The target is a Type I restriction enzyme R protein N-terminal domain-containing protein from Paenibacillus.

Target sequence: MENLIKNIIYSSIQNFFKNENDFFDYTSQTGMTEWNLTHHLCNELSKYIFWLNNEVDVAKRNYENKRPDIIFHKRRTNKFNLLVVEAKKNCNDKRQDMNKLKMNWMMKPLSYRFGVYINIWGNQQYEAILIKRNGEEIQINETNSKYIASAIIKDQFKDSIKKVMEEIGIDPSREPLEKLLEEKLDKEVLRVFSLEEWNIR

Starting minibinder: MSILELLKKLSKKNTKEEVSIIIPGLLQFLLILSKQGSSKARKLLRKIVKFAKNNGYSDVVEYFFDDDFDFDFDDDD

A model of the two together, with the target as the first chain:
């Protein structure tokens, strides 16, 4: 899973630079905010992590209304707390933000599997760090990550999930796949995981 | 063409990294339907898990079946 997340983060950052080619030229004149950066990054990440819900700048009521920049999870459960991201623009000191990831989000009760710190200060000028639950920190860059085109993933997943639906007796022509994955899975997650009867070998 | 034949074809045509991204969505979909009581989804889930373990995707499978996650619900106000 860590290599998958590393490649997704790298690919999303590269897509951000490609799609927001004028971002830093534009912001030198008008001032793009960290909020805009966060939303663009979340949009790119969502192309890869399409099986989860994503949230930007959402207060967690039970955690002193603290606000992670980006999370990937399944709503109404902590079973699938995969990824929490802190996104910064021109940050000079990463230690506070990395400690926030570890202490607020990656520990019980939320226990996010991976934290990621992203700091961007120019075109192709960035630092990205993967944080594992054991506290290990891994740089994310072109030397240790592979670019994956999101368009290929979208097409291949749609073909694969359509085939899965057919094999289990669900007619994929009756409902839009994106709605089926979001609406039914969100409602059913609460029912399924409240029973906690799960063992696949 | 079965999903396993499709996944084998994708593994020949694409990199391990490209195929690794597809697998989590399939696993989550089948996992939830299996928990709903679909025996067809449970049987297919076992086949895809076996495929993933045999083809170098076992780290993706371990994410779904590791006991490290607490089963809590967030407040949904």
């Amino acid at each position: 899973m860590e290599n998958l997340i590393k490649n997704i983060i790298y690919s999303s950052i590269q897509n951000f630079f490609k799609n927001e080619n004028d971002f830093f030229d534009y912001t030198s004149q008008t001032g793009m905010t960290e909020w805009n950066l966060t939303h663009h990054l979340c949009n790119e990440l969502s192309k890869y992590i399409f099986w989860l819900n994503n949230e930007v700048d959402v207060a967690k009521r039970n955690y002193e209304n603290k606000r992670p920049d980006i999370i990937f999870h399944k709503r109404r459960t902590n079973k699938f707390n995969l990824l929490v991201v802190e996104a910064k623009k021109n940050c000079n000191d990463k230690r506070q933000d990395m400690n926030k990831l570890k202490m607020n989000w990656m520990m019980k009760p939320l226990s996010y599997r991976f934290g990621v710190y992203i700091n961007i200060w120019g075109n192709q000028q960035y630092e990205a760090i993967l944080i594992k639950r054991n506290g290990e920190e891994i740089q994310i860059n072109e030397t240790n990550s592979k670019y994956i085109a999101s368009a290929i993933i979208k097409d291949q997943f749609k073909d694969s999930i359509k085939k899965v639906m057919e094999e289990i007796g669900i007619d994929p022509s009756r409902e839009p796949l994106e709605k089926l994955l979001e609406e039914k899975l969100d409602k059913e997650v609460l029912r399924v995981f409240s029973l906690e009867e799960w063992n696949i070998r | 063409m079965s999903i396993l034949e499709l996944l084998k074809k994708l593994s020949k045509k694409n990199t391990k990294e490209e195929v690794s991204i597809i697998i989590p969505g399939l696993l989550q979909f089948l996992l939830i339907l299996s928990k709903q009581g679909s025996s067809k989804a449970r049987k297919l889930l076992r086949k895809i898990v076996k495929f993933a373990k045999n083809n170098g995707y076992s780290d993706v499978v371990e994410y779904f079946f590791d006991d490290d996650f607490d089963f809590d619900f967030d407040d949904d106000d």

All structures and binding outcomes here are computed predictions, not lab measurements.

## Mutant 1: Lys40Tyr

Were the binder to take on Lys40Tyr, the predicted result would be a large loss of binding. Tyrosine, in helix 3, meets target Ile168 just as lysine does, but the binder shifts. Its Leu30, Lys35 and Gln36 lose touch with target Ile168, Val192 and Glu188, respectively. The rigid ring probably fits poorly where a flexible chain can adapt.

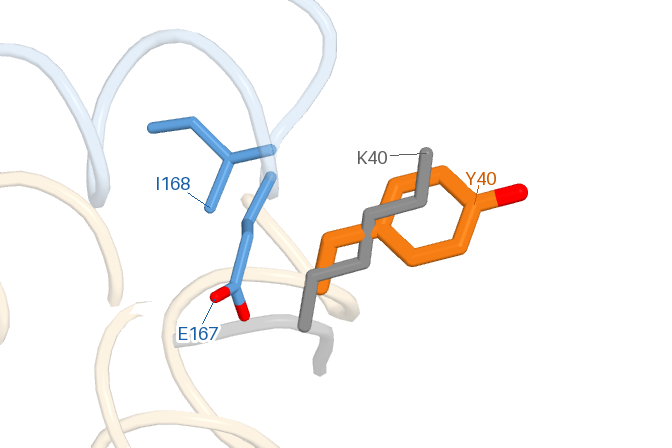
Lys40Tyr by target Glu167 and Ile168, with the old side chain gray, the new one orange and target residues blue. Throughout, dashed lines are the polar contacts of just the one model drawn; a bond that most other predictions lack is treated as absent in the text.

## Mutant 2: Lys35Asp

Within the starting binder, Lys35Asp decreases predicted affinity. Lysine reaches from helix 2 to target Val192 and Trp198, while the short aspartate finds no lasting partner. Binder Phe29, Gln36 and Tyr63 also give up contacts, although Asn14 gains a hydrogen bond to target Gln156. Lost reach may be the cause, or the negative charge near target Glu196 and Glu197.

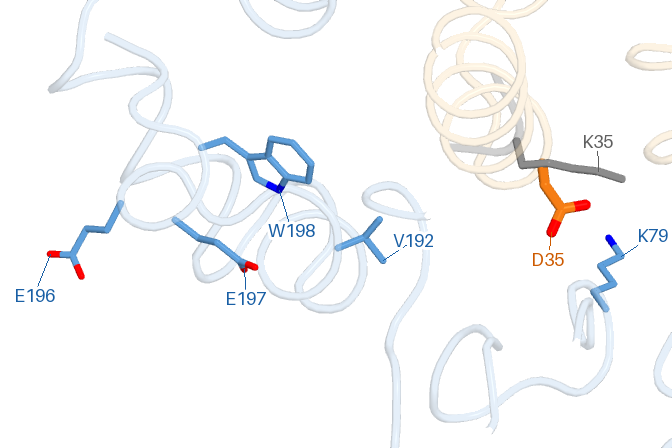
Lys35Asp with target Lys79, Val192, Glu196, Glu197 and Trp198.

## Mutant 3: Arg42Glu/Asp72Thr

Arg42Glu/Asp72Thr leaves predicted binding about level with the starting design. Binder Arg42, in helix 3, only grazes target Trp198, and glutamate loses even that. Loop position 72 stays clear of the target with either residue. Both sites seem too peripheral for these charge changes to matter.

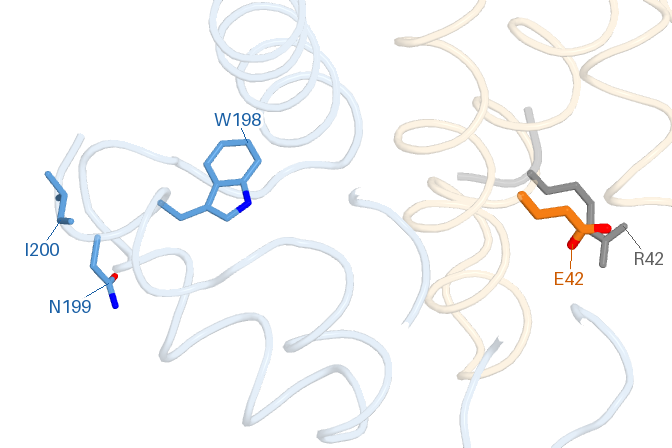
Arg42Glu with target Trp198, Asn199 and Ile200.

## Mutant 4: Asp66Trp/Asp72His

Following Asp66Trp/Asp72His, predicted affinity is maintained. Binder loop residue 66 trades a salt bridge with target Arg113 for tryptophan packing against Arg113 and Arg133, while His72 stays unengaged. Binder Gln28 loses its hydrogen bond to the backbone of target Trp51. Aromatic rings pair well with arginine, so the gains and losses may cancel.

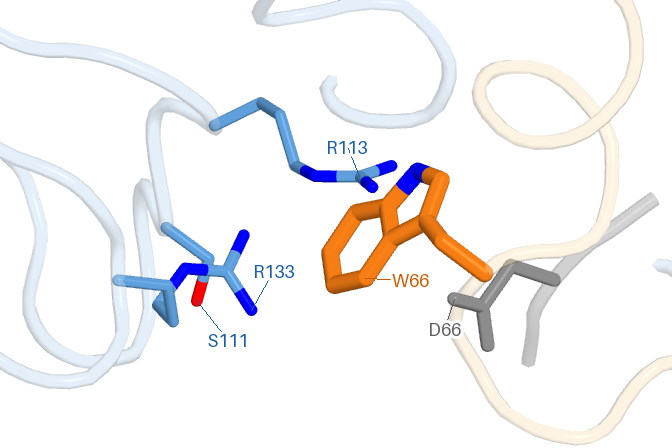
Asp66Trp with target Ser111, Arg113 and Arg133.

## Mutant 5: Glu18Gln

With Glu18Gln introduced, predicted affinity rises. Glutamate, early in helix 2, rests against target Ile153, and glutamine reaches Ile152 as well. A neutral amide is plausibly easier to place against these hydrophobic residues than a carboxylate. Elsewhere, binder Asp59 settles against target Met1, while binder Lys35 and Phe64 let go of target Val192 and Phe80. This becomes the best design so far.

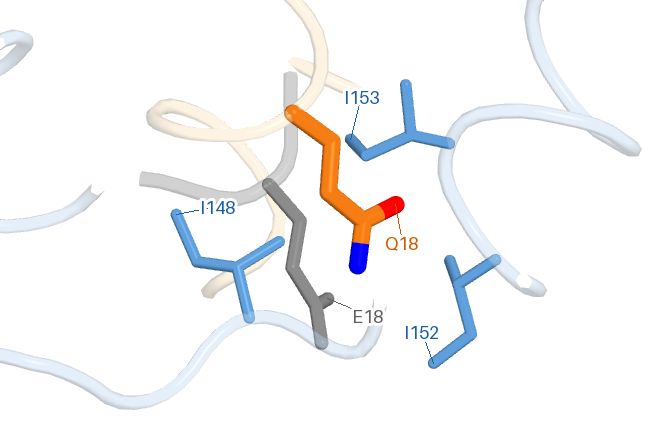
Glu18Gln with target Ile148, Ile152 and Ile153.

## Mutant 6: Leu33Ala/Asp59Gly

Adding Leu33Ala/Asp59Gly would make no real difference to predicted binding. Binder Leu33, in helix 2, only brushes target Ile168 and Ile170, and alanine still brushes Ile168. Binder Phe29 gains contact with both, and Ala41 with Ile168, perhaps compensating. In helix 4, Gly59 loses the aspartate's packing against target Met1 but hydrogen-bonds to it backbone to backbone. Neither edit is kept.

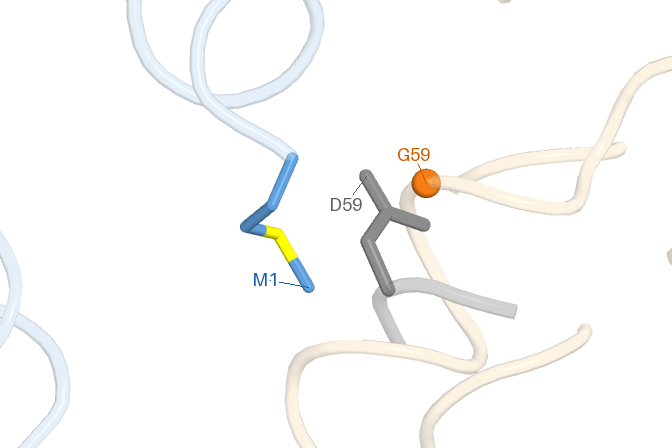
Asp59Gly beside target Met1.

## Mutant 7: Gln28Met/Ile32Glu

The Gln28Met/Ile32Glu pair increases predicted affinity over the Glu18Gln design. Both sites are in helix 2. Methionine keeps the glutamine's contact with target Trp51 and adds Phe80, an aromatic setting that suits a flexible nonpolar chain. Glu32 exchanges packing against target Leu185 for a salt bridge with Lys74. Binder Phe64 regains target Phe80, while binder Phe29 leaves Leu185. Either edit could be responsible, and both join Gln18 in the best design so far.

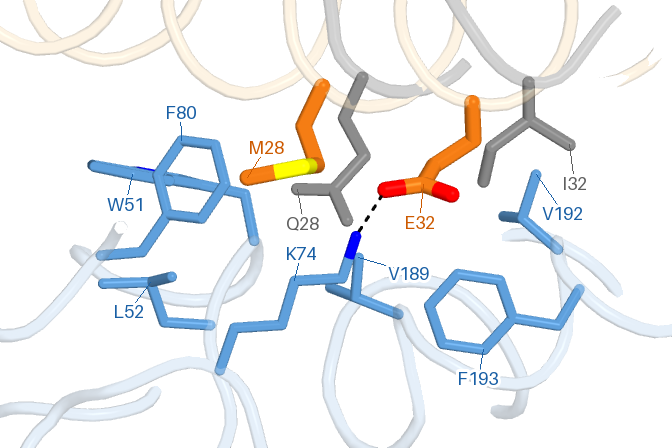
Gln28Met/Ile32Glu with target Trp51, Leu52, Lys74, Phe80, Val189, Val192 and Phe193.

## Mutant 8: Glu17Ser

Glu17Ser is predicted to bind about as well as the best design so far. Glutamate, in helix 2, forms a salt bridge with target Lys146 and touches Ile148, whereas serine keeps only Ile148. The bridge apparently contributes little, as is common for charge pairs exposed to water. Glu17 stays.

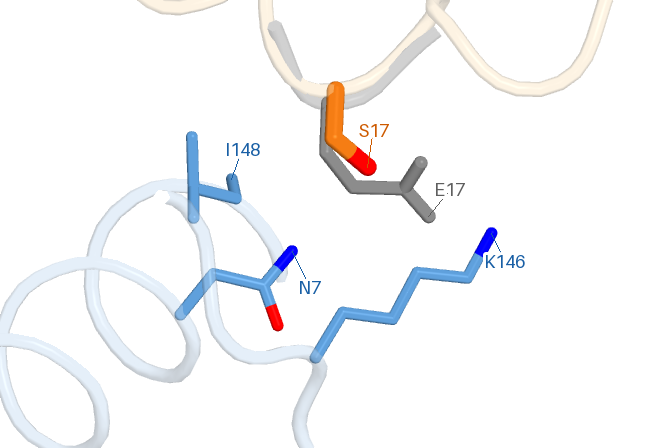
Glu17Ser with target Asn7, Lys146 and Ile148.

## Mutant 9: Phe29Trp/Phe64Tyr

Predicted affinity after Phe29Trp/Phe64Tyr decreases sharply. Trp29, in helix 2, meets the same target residues as phenylalanine: Ile161, Val164 and Met165. Tyr64, in helix 4, keeps target Trp51 and Phe80 and adds a hydrogen bond to Trp51. However, binder Leu30, Asp59 and Tyr63 lose target Ile168, Met1 and Trp51, respectively. The extra bulk may pry neighboring contacts apart, though neither edit can be blamed individually.

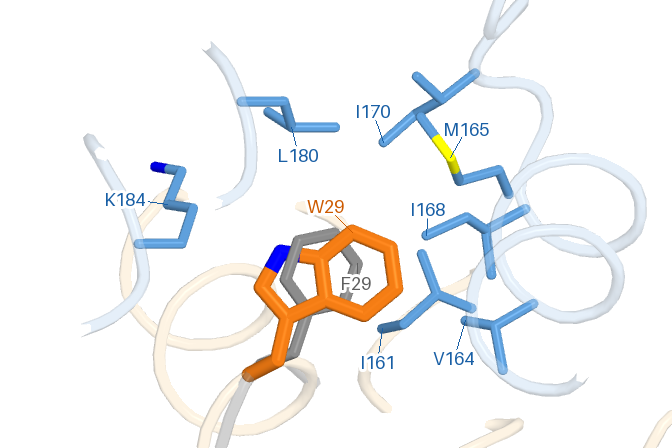
Phe29Trp with target Ile161, Val164, Met165, Ile168, Ile170, Leu180 and Lys184.

## Mutant 10: Leu26Asp/Glu32Gln

With Leu26Asp/Glu32Gln, predicted binding falls steeply, and the binder can no longer be placed reliably on the target. There are thus no new contacts to read. Before the edits, binder Leu26 sits in helix 2 against target Phe157, Ser160, Ile161 and Val164, where burying a charge would likely be costly. Neutral Gln32 also cannot form the salt bridge to target Lys74, so both edits may contribute.

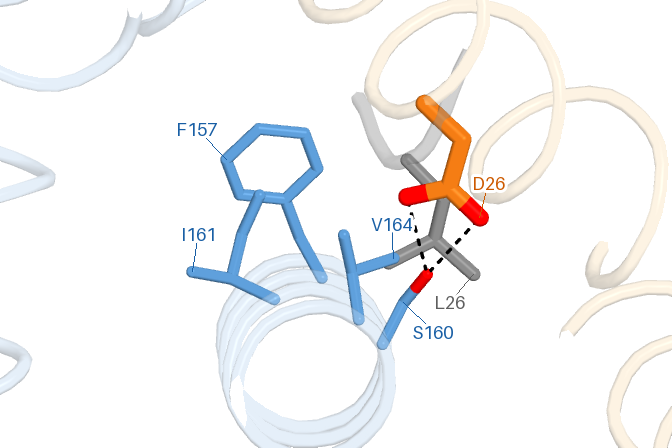
Leu26Asp with target Phe157, Ser160, Ile161 and Val164.

## Mutant 11: Leu26Asn

Were the binder to carry Leu26Asn, predicted binding would be about unchanged. Asparagine gives up much of the leucine's packing but keeps target Val164 and hydrogen-bonds to Ser160. Binder Leu6 gains target Asp159, while binder Glu17 loses Ile148. The site evidently tolerates a neutral polar group with a partner, suggesting that mutant 10 suffers from the aspartate's charge, the lost salt bridge or both. Leu26 stays in the best design so far.

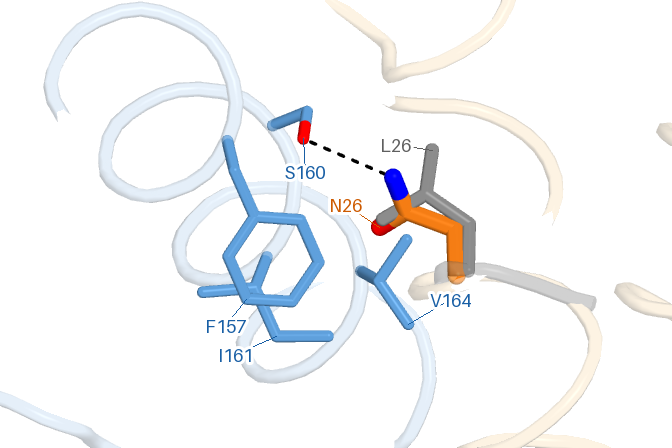
Leu26Asn with target Phe157, Ser160, Ile161 and Val164.

## Mutant 12: Ile22Leu/Lys40Thr

The Ile22Leu/Lys40Thr pair lowers predicted affinity. Leucine, in helix 2, preserves the isoleucine's contacts with target Gln156 and Phe157. Thr40 still touches target Ile168 and adds a hydrogen bond to its backbone, but binder Leu30 loses Ile168. That also happens with Lys40Tyr, hinting that lysine suits this corner better than either replacement, although Leu22 cannot be cleared.

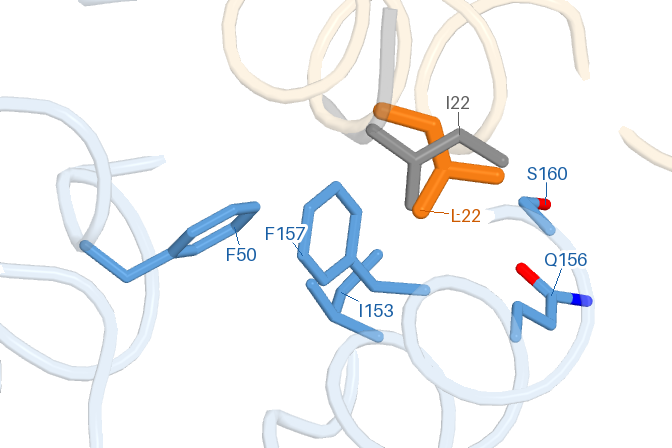
Ile22Leu with target Phe50, Ile153, Gln156, Phe157 and Ser160.

## Mutant 13: Leu30Val

Leu30Val is a predicted step back from the best design so far. Leucine spans target Val164 and Ile168 from helix 2, while the shorter valine reaches only Val164. Binder Leu44 moves from target Ile168 to Glu167, and binder Leu26 loses Ile161. This hydrophobic patch appears to need the leucine's length, and valine is also a poorer helix former.

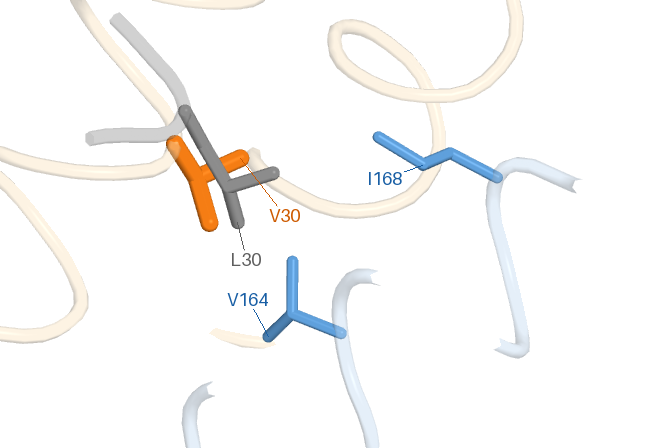
Leu30Val with target Val164 and Ile168.

## Mutant 14: Leu10Val/Ile48Val

Following Leu10Val/Ile48Val, predicted affinity decreases. In helix 1, binder Leu10 has no consistent target partner at this stage, and valine just skims target Gln156. In helix 3, Val48 loses the isoleucine's faint contact with target Val164. These small differences hardly explain the result. Binder Leu26 and Leu30 also lose target Ile161 and Ile168, so the smaller residues may weaken the core supporting helix 2.

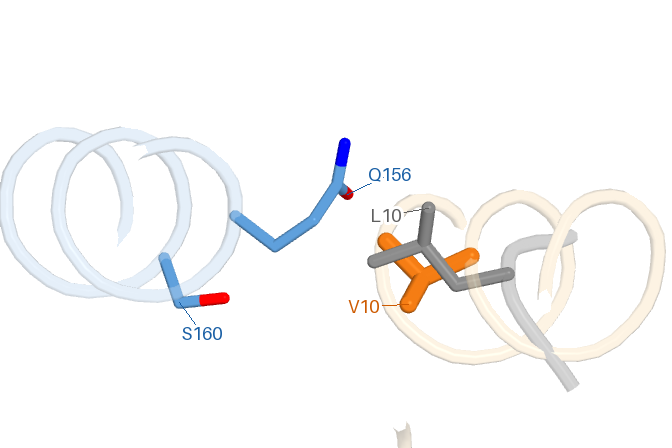
Leu10Val with target Gln156 and Ser160.

## Mutant 15: Pro24Met/Leu26Asn

With Pro24Met/Leu26Asn introduced, predicted affinity rises. Proline, in helix 2, touches only target Trp51, while methionine also reaches Met1 and Leu4. Asn26 hydrogen-bonds to target Ser160 and this time retains all the leucine's partners. Binder Asn14 gains a hydrogen bond to target Gln156, and binder Glu17 moves from target Lys146 and Ile148 to Asn3 and Leu4.

Since Leu26Asn alone changes little, Met24 probably drives the gain, by itself or in concert with Asn26. It offers more nonpolar surface and restores a backbone NH to the helix. Both edits are kept.

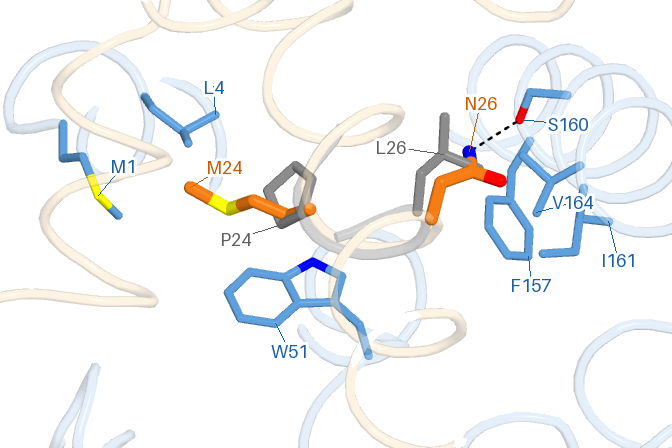
Pro24Met/Leu26Asn with target Met1, Leu4, Trp51, Phe157, Ser160, Ile161 and Val164.

## What the predictions favor

The overall best is mutant 15, carrying Glu18Gln/Pro24Met/Leu26Asn/Gln28Met/Ile32Glu. It has a confidently modelled interface and is predicted to bind far better than the starting design.

Final sequence: MSILELLKKLSKKNTKEQVSIIIMGNLMFLLELSKQGSSKARKLLRKIVKFAKNNGYSDVVEYFFDDDFDFDFDDDD

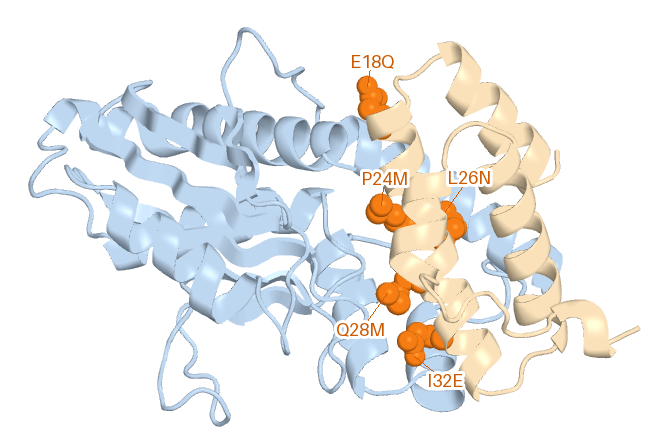
The final complex, with the target pale blue, the binder pale orange and side chains that differ from the start as orange spheres.

Binder helix 2 carries most of the interface. Along the target helix from Phe157 to Ile168, the predictions favor well-fitted nonpolar side chains: binder Ile22, Phe29 and Leu30, flanked by Ile3 and Leu44. The contact between binder Leu30 and target Ile168 disappears in most of the mutants predicted to bind worse, so it looks worth protecting. Binder position 26 accepts leucine or an asparagine paired with target Ser160, and flexible lysine is favored at 40.

Around target Met1, Leu4, Trp51 and Phe80, the favored design has methionines at binder positions 24 and 28, alongside Ile21, Tyr63 and Phe64. It also places a neutral glutamine at 18 by target Ile153 and a glutamate at 32 opposite target Lys74. Binder positions 17, 33, 42, 59, 66 and 72 tolerate the substitutions tried.

The predictions argue against tyrosine at binder position 40, valine at 30 and aspartate at 35. On the less certain evidence of paired edits, they also discourage a negative charge at 26, bulkier aromatics at 29 and 64, and smaller side chains at 10 and 48. A new hydrogen bond does not appear to make up for disturbing the hydrophobic packing around it.